Researcher: The target is a non-specific lipid-transfer protein from Dioscorea cayennensis subsp. rotundata.

Target sequence: MKTNIVTTKTTICTLLLLLLFSTSLHLSSAAATVTCNTITTEAAPCLGFITGKVPRPPAACCTGLKQIVKSGTTVTARRAICQCMKNAIKEFPGVKEKFLSQLPKACHVSVSFPISSHTNCNKVH

Starting minibinder, 63 residues: VPDFLTIEGMKAYRKKYGKRGLRRILRSYARYANRDANDNPEAVASAIELEVEFLLRIVDRSD

Backbone model:
């Protein structure tokens, strides 16, 4: 009779873990999408620096970059962010590659891929 | 980041206050975003207008 109490606790714990795992799978699937427009609006304060108009990125630029990096929670999201940045750079002819390459260091932000018009986003992990 | 700085937020603001109203609030935000700049005032003003025109272009493209 007393063995049923231990088995019941193990069964309940296993069911709770399965339920948490199932809900995590559904939530993960829904949360992976990132839009280019959101990324580009967060990066807008960087334009003066990456076009060479001002010598340093303003604090709002670096805050936006940190938020963009933070939104890259999955490989799919990081690749989407990479592609969005790459497309935006190509559409904005005043942007200079030398200032883009300086941006992560100037903001003290670690990024998982080079910020460039030439980055192979399919190789981003 | 202010709530209006999403595409949906900027479109809603433009609907309520017009394109001139949206430009004005975006300029106020861009001035605030560059408040820590001690650079040449003309350079900072150029960066602000660049940011405003970029955001307006993104909103117009999303239509």
């Amino acid at each position: 009779m007393k063995t049923n109490i231990v088995t019941t606790k193990t069964t309940i714990c296993t069911l709770l873990l399965l339920l948490l795992f199932s809900t995590s799978l559904h939530l993960s699937s829904a949360a992976a999408t990132v839009t280019c427009n959101t990324i580009t609006t967060e990066a807008a304060p960087c334009l003066g620096f990456i076009t060479g108009k001002v010598p340093r990125p303003p604090a709002a630029c670096c805050t936006g970059l940190k938020q963009i990096v933070k939104s890259g929670t999955t490989v799919t999201a990081r690749r989407a962010i990479c592609q969005c940045m790459k497309n935006a750079i190509k559409e904005f002819p005043g942007v200079k590659e030398k200032f883009l390459s300086q941006l992560p260091k100037a903001c003290h932000v670690s990024v998982s891929f080079p910020i460039s018009s030439h980055t192979n986003c399919n190789k981003v992990h | 980041v202010p709530d209006f700085l999403t595409i949906e937020g900027m479109k809603a603001y433009r609907k309520k206050y017009g394109k001139r109203g949206l430009r004005r609030i975006l300029r106020s935000y861009a001035r605030y975003a560059n408040r820590d700049a001690n650079d040449n005032p003309e350079a900072v003003a150029s960066a602000i207008e660049l940011e405003v025109e970029f955001l307006l272009r993104i909103v117009d493209r999303s239509d």

Where do they meet?

Modeller: The site combines a helical face of the target, including T40, T41, A44 and L47, with a loop from K53 to P58 and the nearby E91 and F92. The binder's third helix lays L50, E51, F54 and L55 against that face, while its D39 and R61 form salt bridges with target R56 and E91. All structures and binding effects here are predictions from computer-built interfaces, not measurements.

Researcher: Taking that binder as our template, what does A33L+E51M do?

Modeller: Predicted binding is essentially unchanged, so the template stays. Leucine 33 keeps target P45 and adds A60, while methionine 51 keeps target A44 and P45 but leaves L47. Binder D36 also loses its hold on target P58 and A59. Gains and losses may cancel.

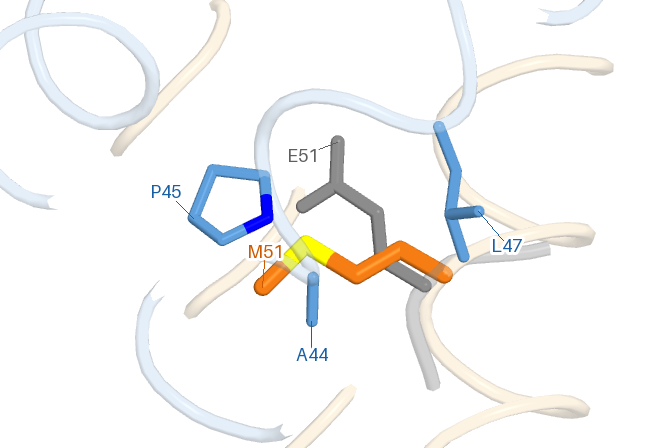
E51M beside target A44, P45 and L47, with the old side chain gray, the new one orange and target residues blue. These views use one predicted model apiece and draw its polar contacts as dashes; the text follows the consensus of the predictions, so the two can differ.

Researcher: How about S46A+L50V?

Modeller: The modelled interface improves, and this candidate becomes the template. Binder S46 only grazes target K53, whereas alanine rests against it. Valine 50 gives up target T51 but retains L47, K53 and F92. Compact nonpolar groups may fit well beside the lysine's hydrocarbon stem, though either mutation could be responsible.

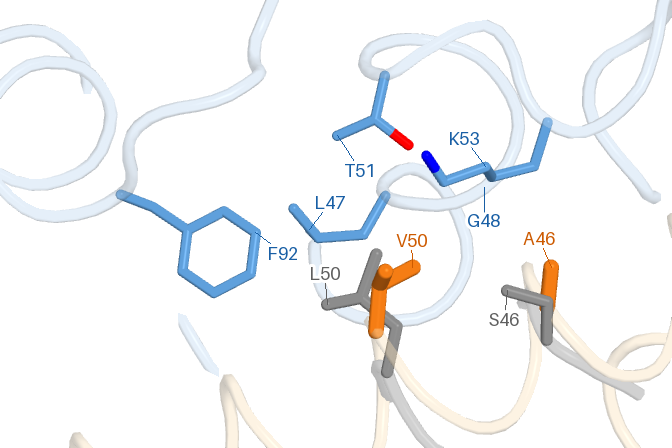
S46A and L50V with target L47, T51, K53 and F92.

Researcher: What happens with E51D+F54Q?

Modeller: It is predicted to bind far worse, with no reliable placement on the target. In the template, binder E51 lies against target A44 and P45, and F54 covers T40, A44, L47 and F92. A shorter acid and a polar amide probably cover this largely nonpolar patch poorly.

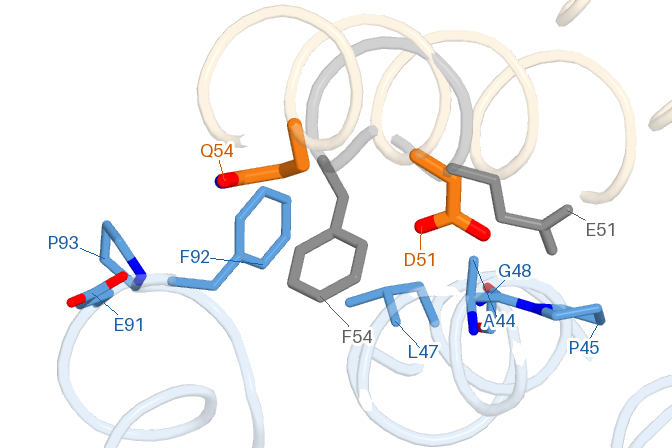
E51D and F54Q overlaid on the template's pose, near target A44, P45, L47 and F92.

Researcher: And I7V+V44D?

Modeller: The predicted effect is strongly negative. Binder residue 7 still touches target N37, residue 44 still only brushes target V54, and binder A33 loses target P45. These small shifts don't explain so large a decline.

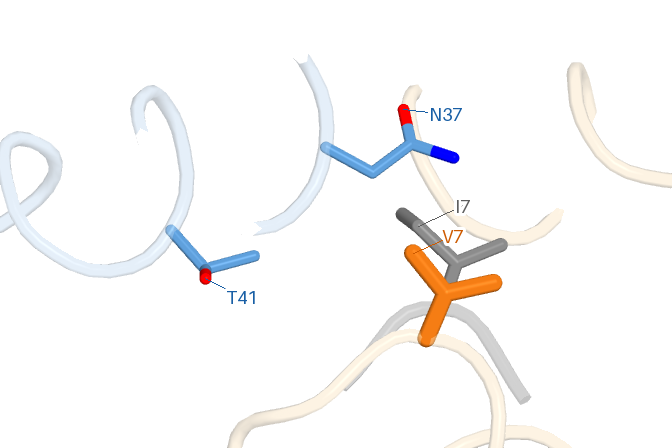
I7V beside target N37 and T41.

Researcher: What does A43G+R61E give?

Modeller: This pair is expected to reduce affinity. Glutamate 61 replaces the salt bridge to target E91 with a nearby like charge, which plausibly repels it. The pose shifts, separating binder V1 from target E42 and binder R57 from target F92. Glycine 43 remains marginal to the interface, but could loosen its helix.

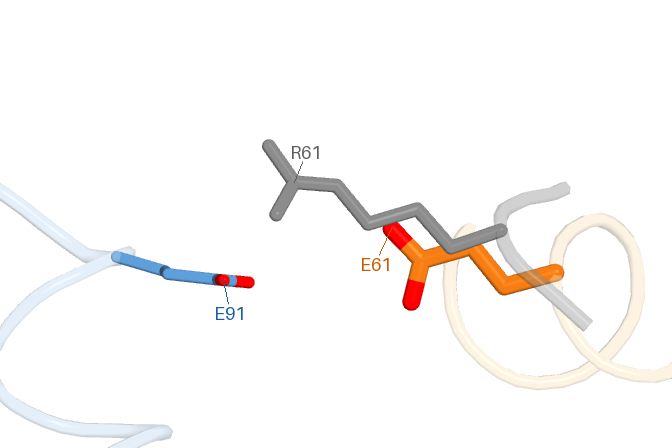
R61E beside target E91.

Researcher: How does A47M+V50D fare?

Modeller: The modelled interface deteriorates sharply, and no dependable pose emerges. Binder V50 normally sits against target L47, K53 and F92, where aspartate would bring a charge among greasy groups. Binder A47 skims target G48, K53 and V54, and methionine might crowd them. Either could do the damage.

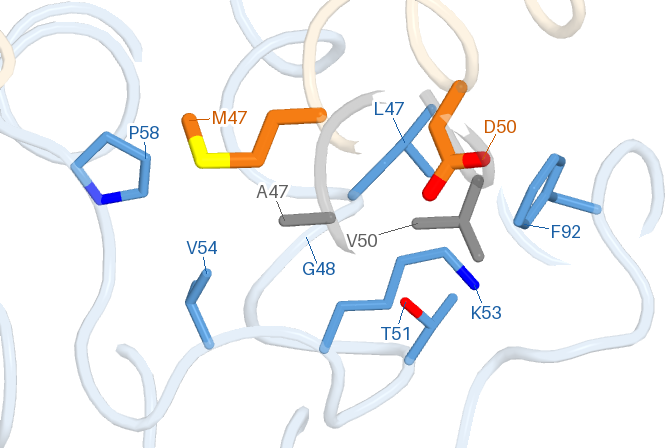
A47M and V50D with target L47, G48, K53, V54 and F92.

Researcher: What about F54I alone?

Modeller: It is predicted to impair binding severely. Isoleucine keeps target L47 and F92 but misses T40 and A44. Being hydrophobic is apparently not enough here: the broad phenyl ring spans a patch that the smaller, branched side chain only partly covers.

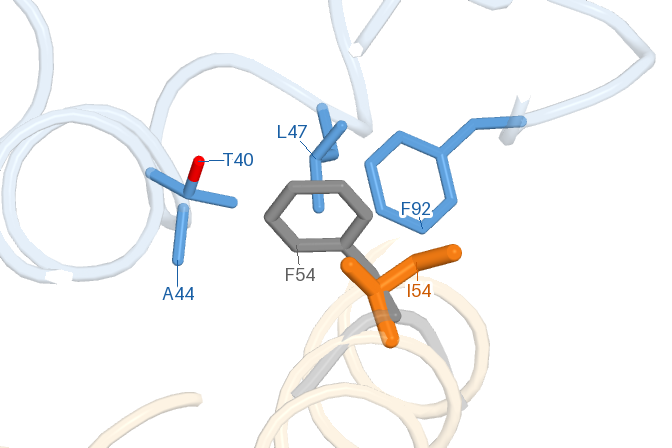
F54I among target T40, A44, L47 and F92.

Researcher: And its neighbour, L55I?

Modeller: That candidate is predicted to bind worse. Leucine touches target T41 and A44, isoleucine only A44. Binder L5 also loses its backbone hydrogen bond to target T41, and binder F54 loses target A44. Branching closer to the backbone may disturb how the helix seats.

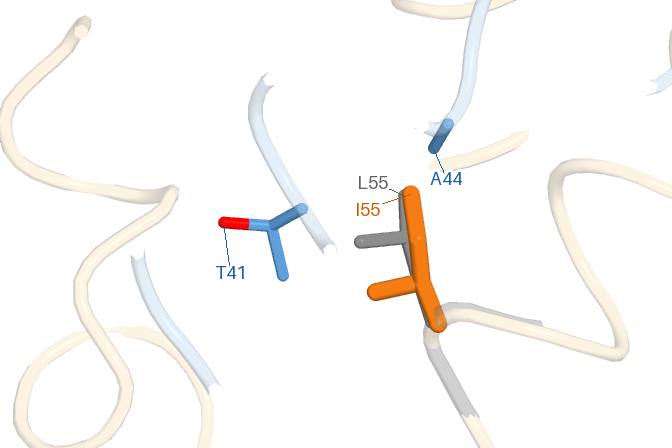
L55I near target T41 and A44, with the old binder overlaid on the new pose.

Researcher: What comes of Y29F+A33L?

Modeller: A large reduction in affinity is expected. Binder Y29 rests against target P45, but phenylalanine makes no lasting contact. Leucine 33 again reaches target P45 and A60. Since A33L appeared earlier in a neutral pair, I suspect the missing tyrosine hydroxyl, although neither mutation is isolated.

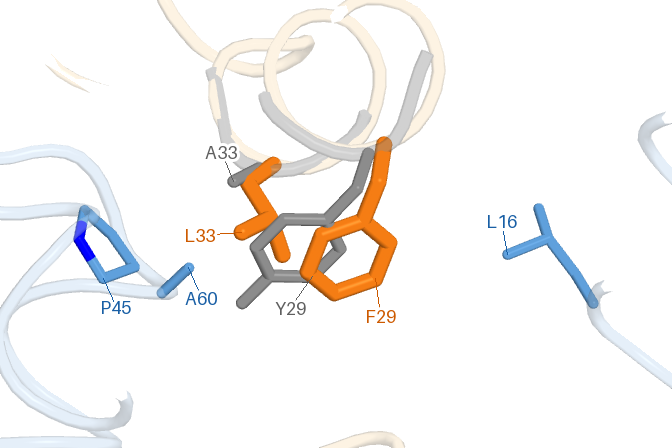
Y29F and A33L near target P45 and A60, with the old binder overlaid on the new pose.

Researcher: How does D39M+A43Y compare?

Modeller: Its predicted effect is markedly negative. Methionine 39 keeps target P55 and adds V54, but cannot form aspartate's salt bridge with target R56. Tyrosine 43, despite its bulk, hardly meets target K53 and V54. Binder D36 gains target A59 while binder R57 loses F92. The missing charge pair is a plausible cause, though the tyrosine may contribute.

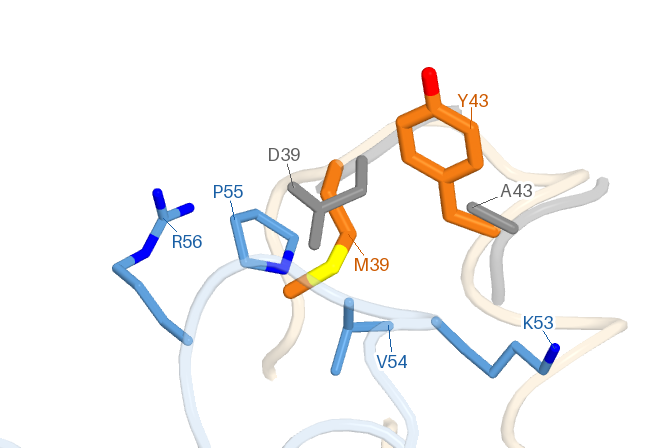
D39M and A43Y with target K53, V54, P55 and R56.

Researcher: What does N38S do?

Modeller: It is predicted to improve binding, and joins S46A+L50V in the template. Asparagine only brushes target R56, whereas serine nestles against V54 and P55. Binder A37 now meets target V54 and P58, and binder D36 gains a backbone hydrogen bond to target R56. The smaller residue seems to let the loops draw together, outweighing binder L55 and R57 losing target T41 and F92, respectively.

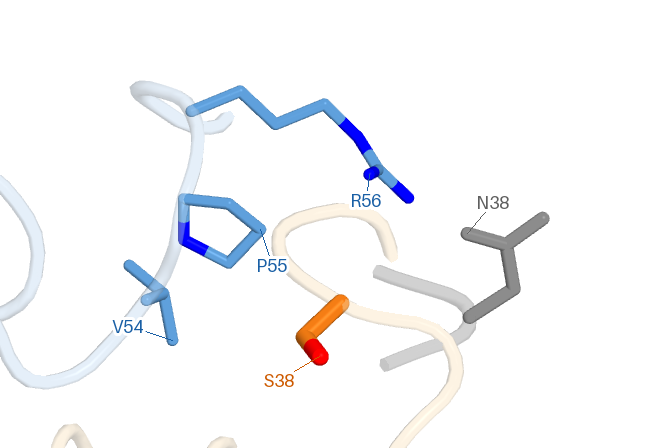
N38S beside target V54, P55 and R56.

Researcher: And A47Q?

Modeller: This is predicted to bind much worse, and its position on the target becomes uncertain. The alanine makes only glancing contact with target G48, K53 and V54. Together with the methionine candidate, this suggests a gap too narrow for a long side chain.

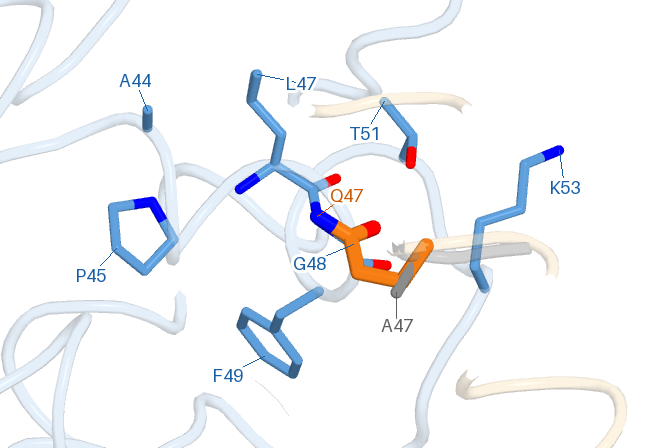
A47Q overlaid on the template's pose, near target L47, G48 and K53.

Researcher: What about D36H?

Modeller: The modelled interface deteriorates. Histidine preserves the backbone hydrogen bond to target R56, but loses aspartate's contact with P58 and its hydrogen bond to the A59 backbone. The salt bridge from binder D39 to target R56 goes too, as do binder S38's contact with target P55 and binder E51's with target P45. A small hydrogen-bond acceptor probably helps position the whole loop.

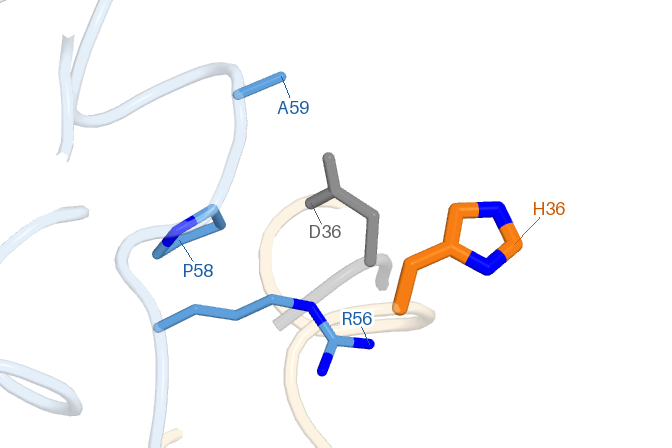
D36H with target R56, P58 and A59.

Researcher: How does E51L+I58R turn out?

Modeller: The pair is expected to enhance affinity, and both mutations enter the template. Binder I58 scarcely reaches target T40 and T41. Arginine lies along T40, hydrogen bonds to target N37 and T41, and forms a salt bridge with target E91. Leucine 51 keeps target A44 but leaves P45. Binder V1 and F54 gain contacts, while binder I7, V50 and L55 lose some. Arginine's long reach and polar tip offer an explanation, but leucine may share the credit.

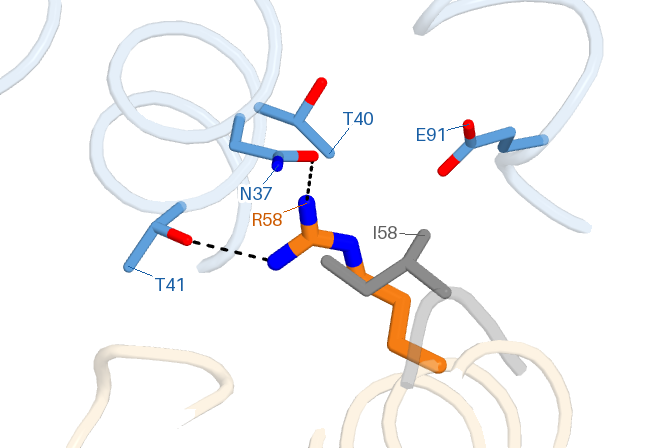
I58R with target N37, T40, T41 and E91.

Researcher: What is the effect of R14K+R58Q?

Modeller: It is predicted to impair binding. Binder residue 14 has no persistent target contact either way. Glutamine 58 retains target T40, but loses the hydrogen bonds to N37 and T41 and the salt bridge to E91. Binder I7, V50 and L51 recover contacts as V1 and F54 lose others. This supports a role for arginine 58, without excluding an indirect effect from position 14.

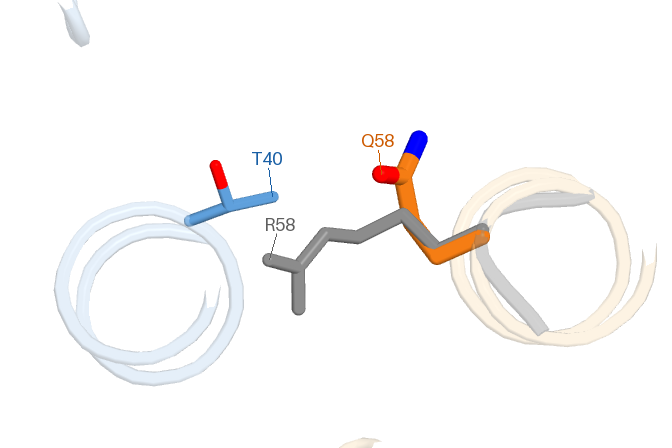
R58Q near target T40, with the old binder overlaid on the new pose.

Researcher: And V50I?

Modeller: The predicted effect is neutral, so valine stays. Isoleucine keeps target L47 and trades K53 for T51 and P93, apparently an even exchange of packing.

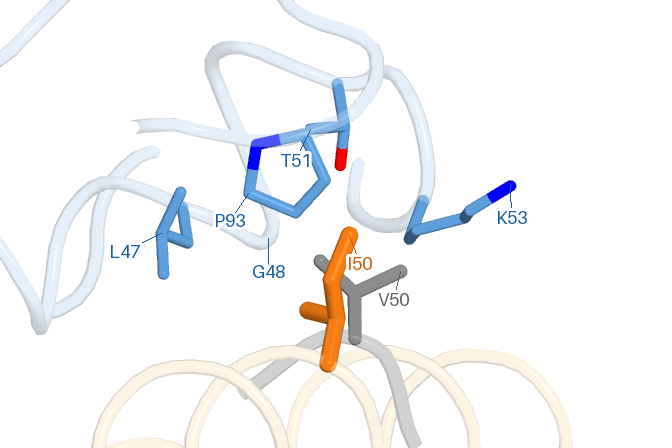
V50I with target L47, T51, K53 and P93.

Researcher: What about A33S+V50I?

Modeller: The modelled interface holds about level, and the template is retained. Serine 33, like alanine, only skims target P58 and A60. Isoleucine 50 swaps target L47 and K53 for T51 and P93, and binder D36 loses target P58. With V50I neutral alone, serine appears tolerated at this edge.

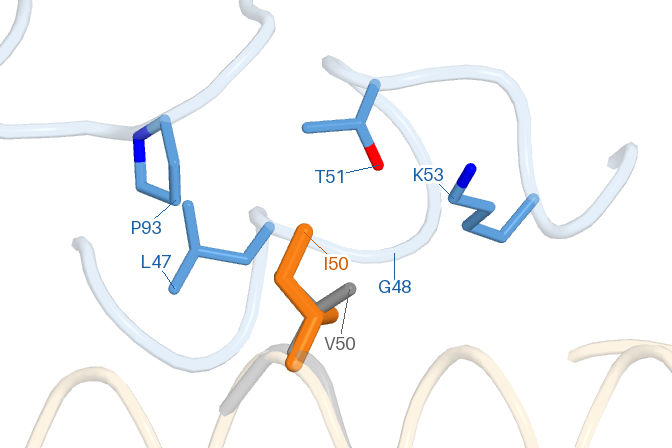
V50I in the A33S+V50I candidate, with target L47, T51, K53 and P93.

Researcher: Which design comes out best overall?

Modeller: The one carrying N38S+S46A+L50V+E51L+I58R. It is predicted to bind far better than the starting binder, with a confidently modelled interface.

Its sequence: VPDFLTIEGMKAYRKKYGKRGLRRILRSYARYANRDASDNPEAVAAAIEVLVEFLLRRVDRSD

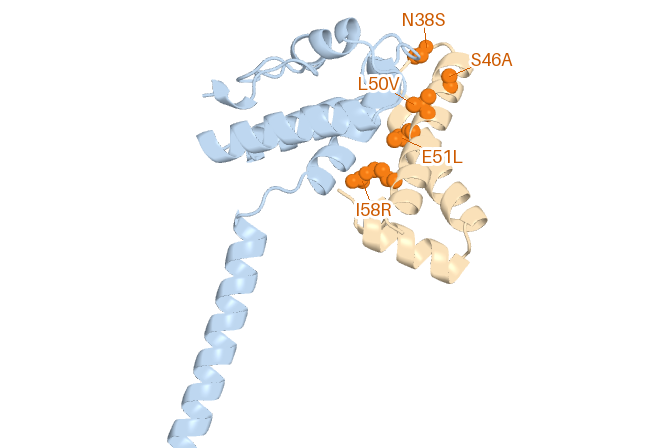
The whole final complex, with the target pale blue, the binder pale orange and side chains differing from the start as orange spheres.

Researcher: So what does this target want from a binder?

Modeller: The predictions favor a nonpolar centre with polar anchors on either side. Binder F54 supplies a broad aromatic ring across target T40, A44, L47 and F92. Beside it, valine or isoleucine suits binder position 50, leucine is accommodated at 51, and leucine is preferred to isoleucine at 55. Small alanines fit at binder 46 and 47, facing the region around target K53.

On one side, the predictions favor arginines at binder 58 and 61, both pairing with target E91, with R58 also hydrogen bonding to target N37 and T41. On the other, they favor a close-fitting binder loop: D36 accepting a hydrogen bond from the target's A59 backbone, little S38 against target V54 and P55, and D39 paired with target R56.

They argue against shrinking binder F54, lengthening binder A47 or replacing binder D36 with histidine. More tentatively, since the evidence comes from paired mutations, avoid acids at binder 50 and 61, keep the tyrosine at 29, and preserve the charges at 39 and 58.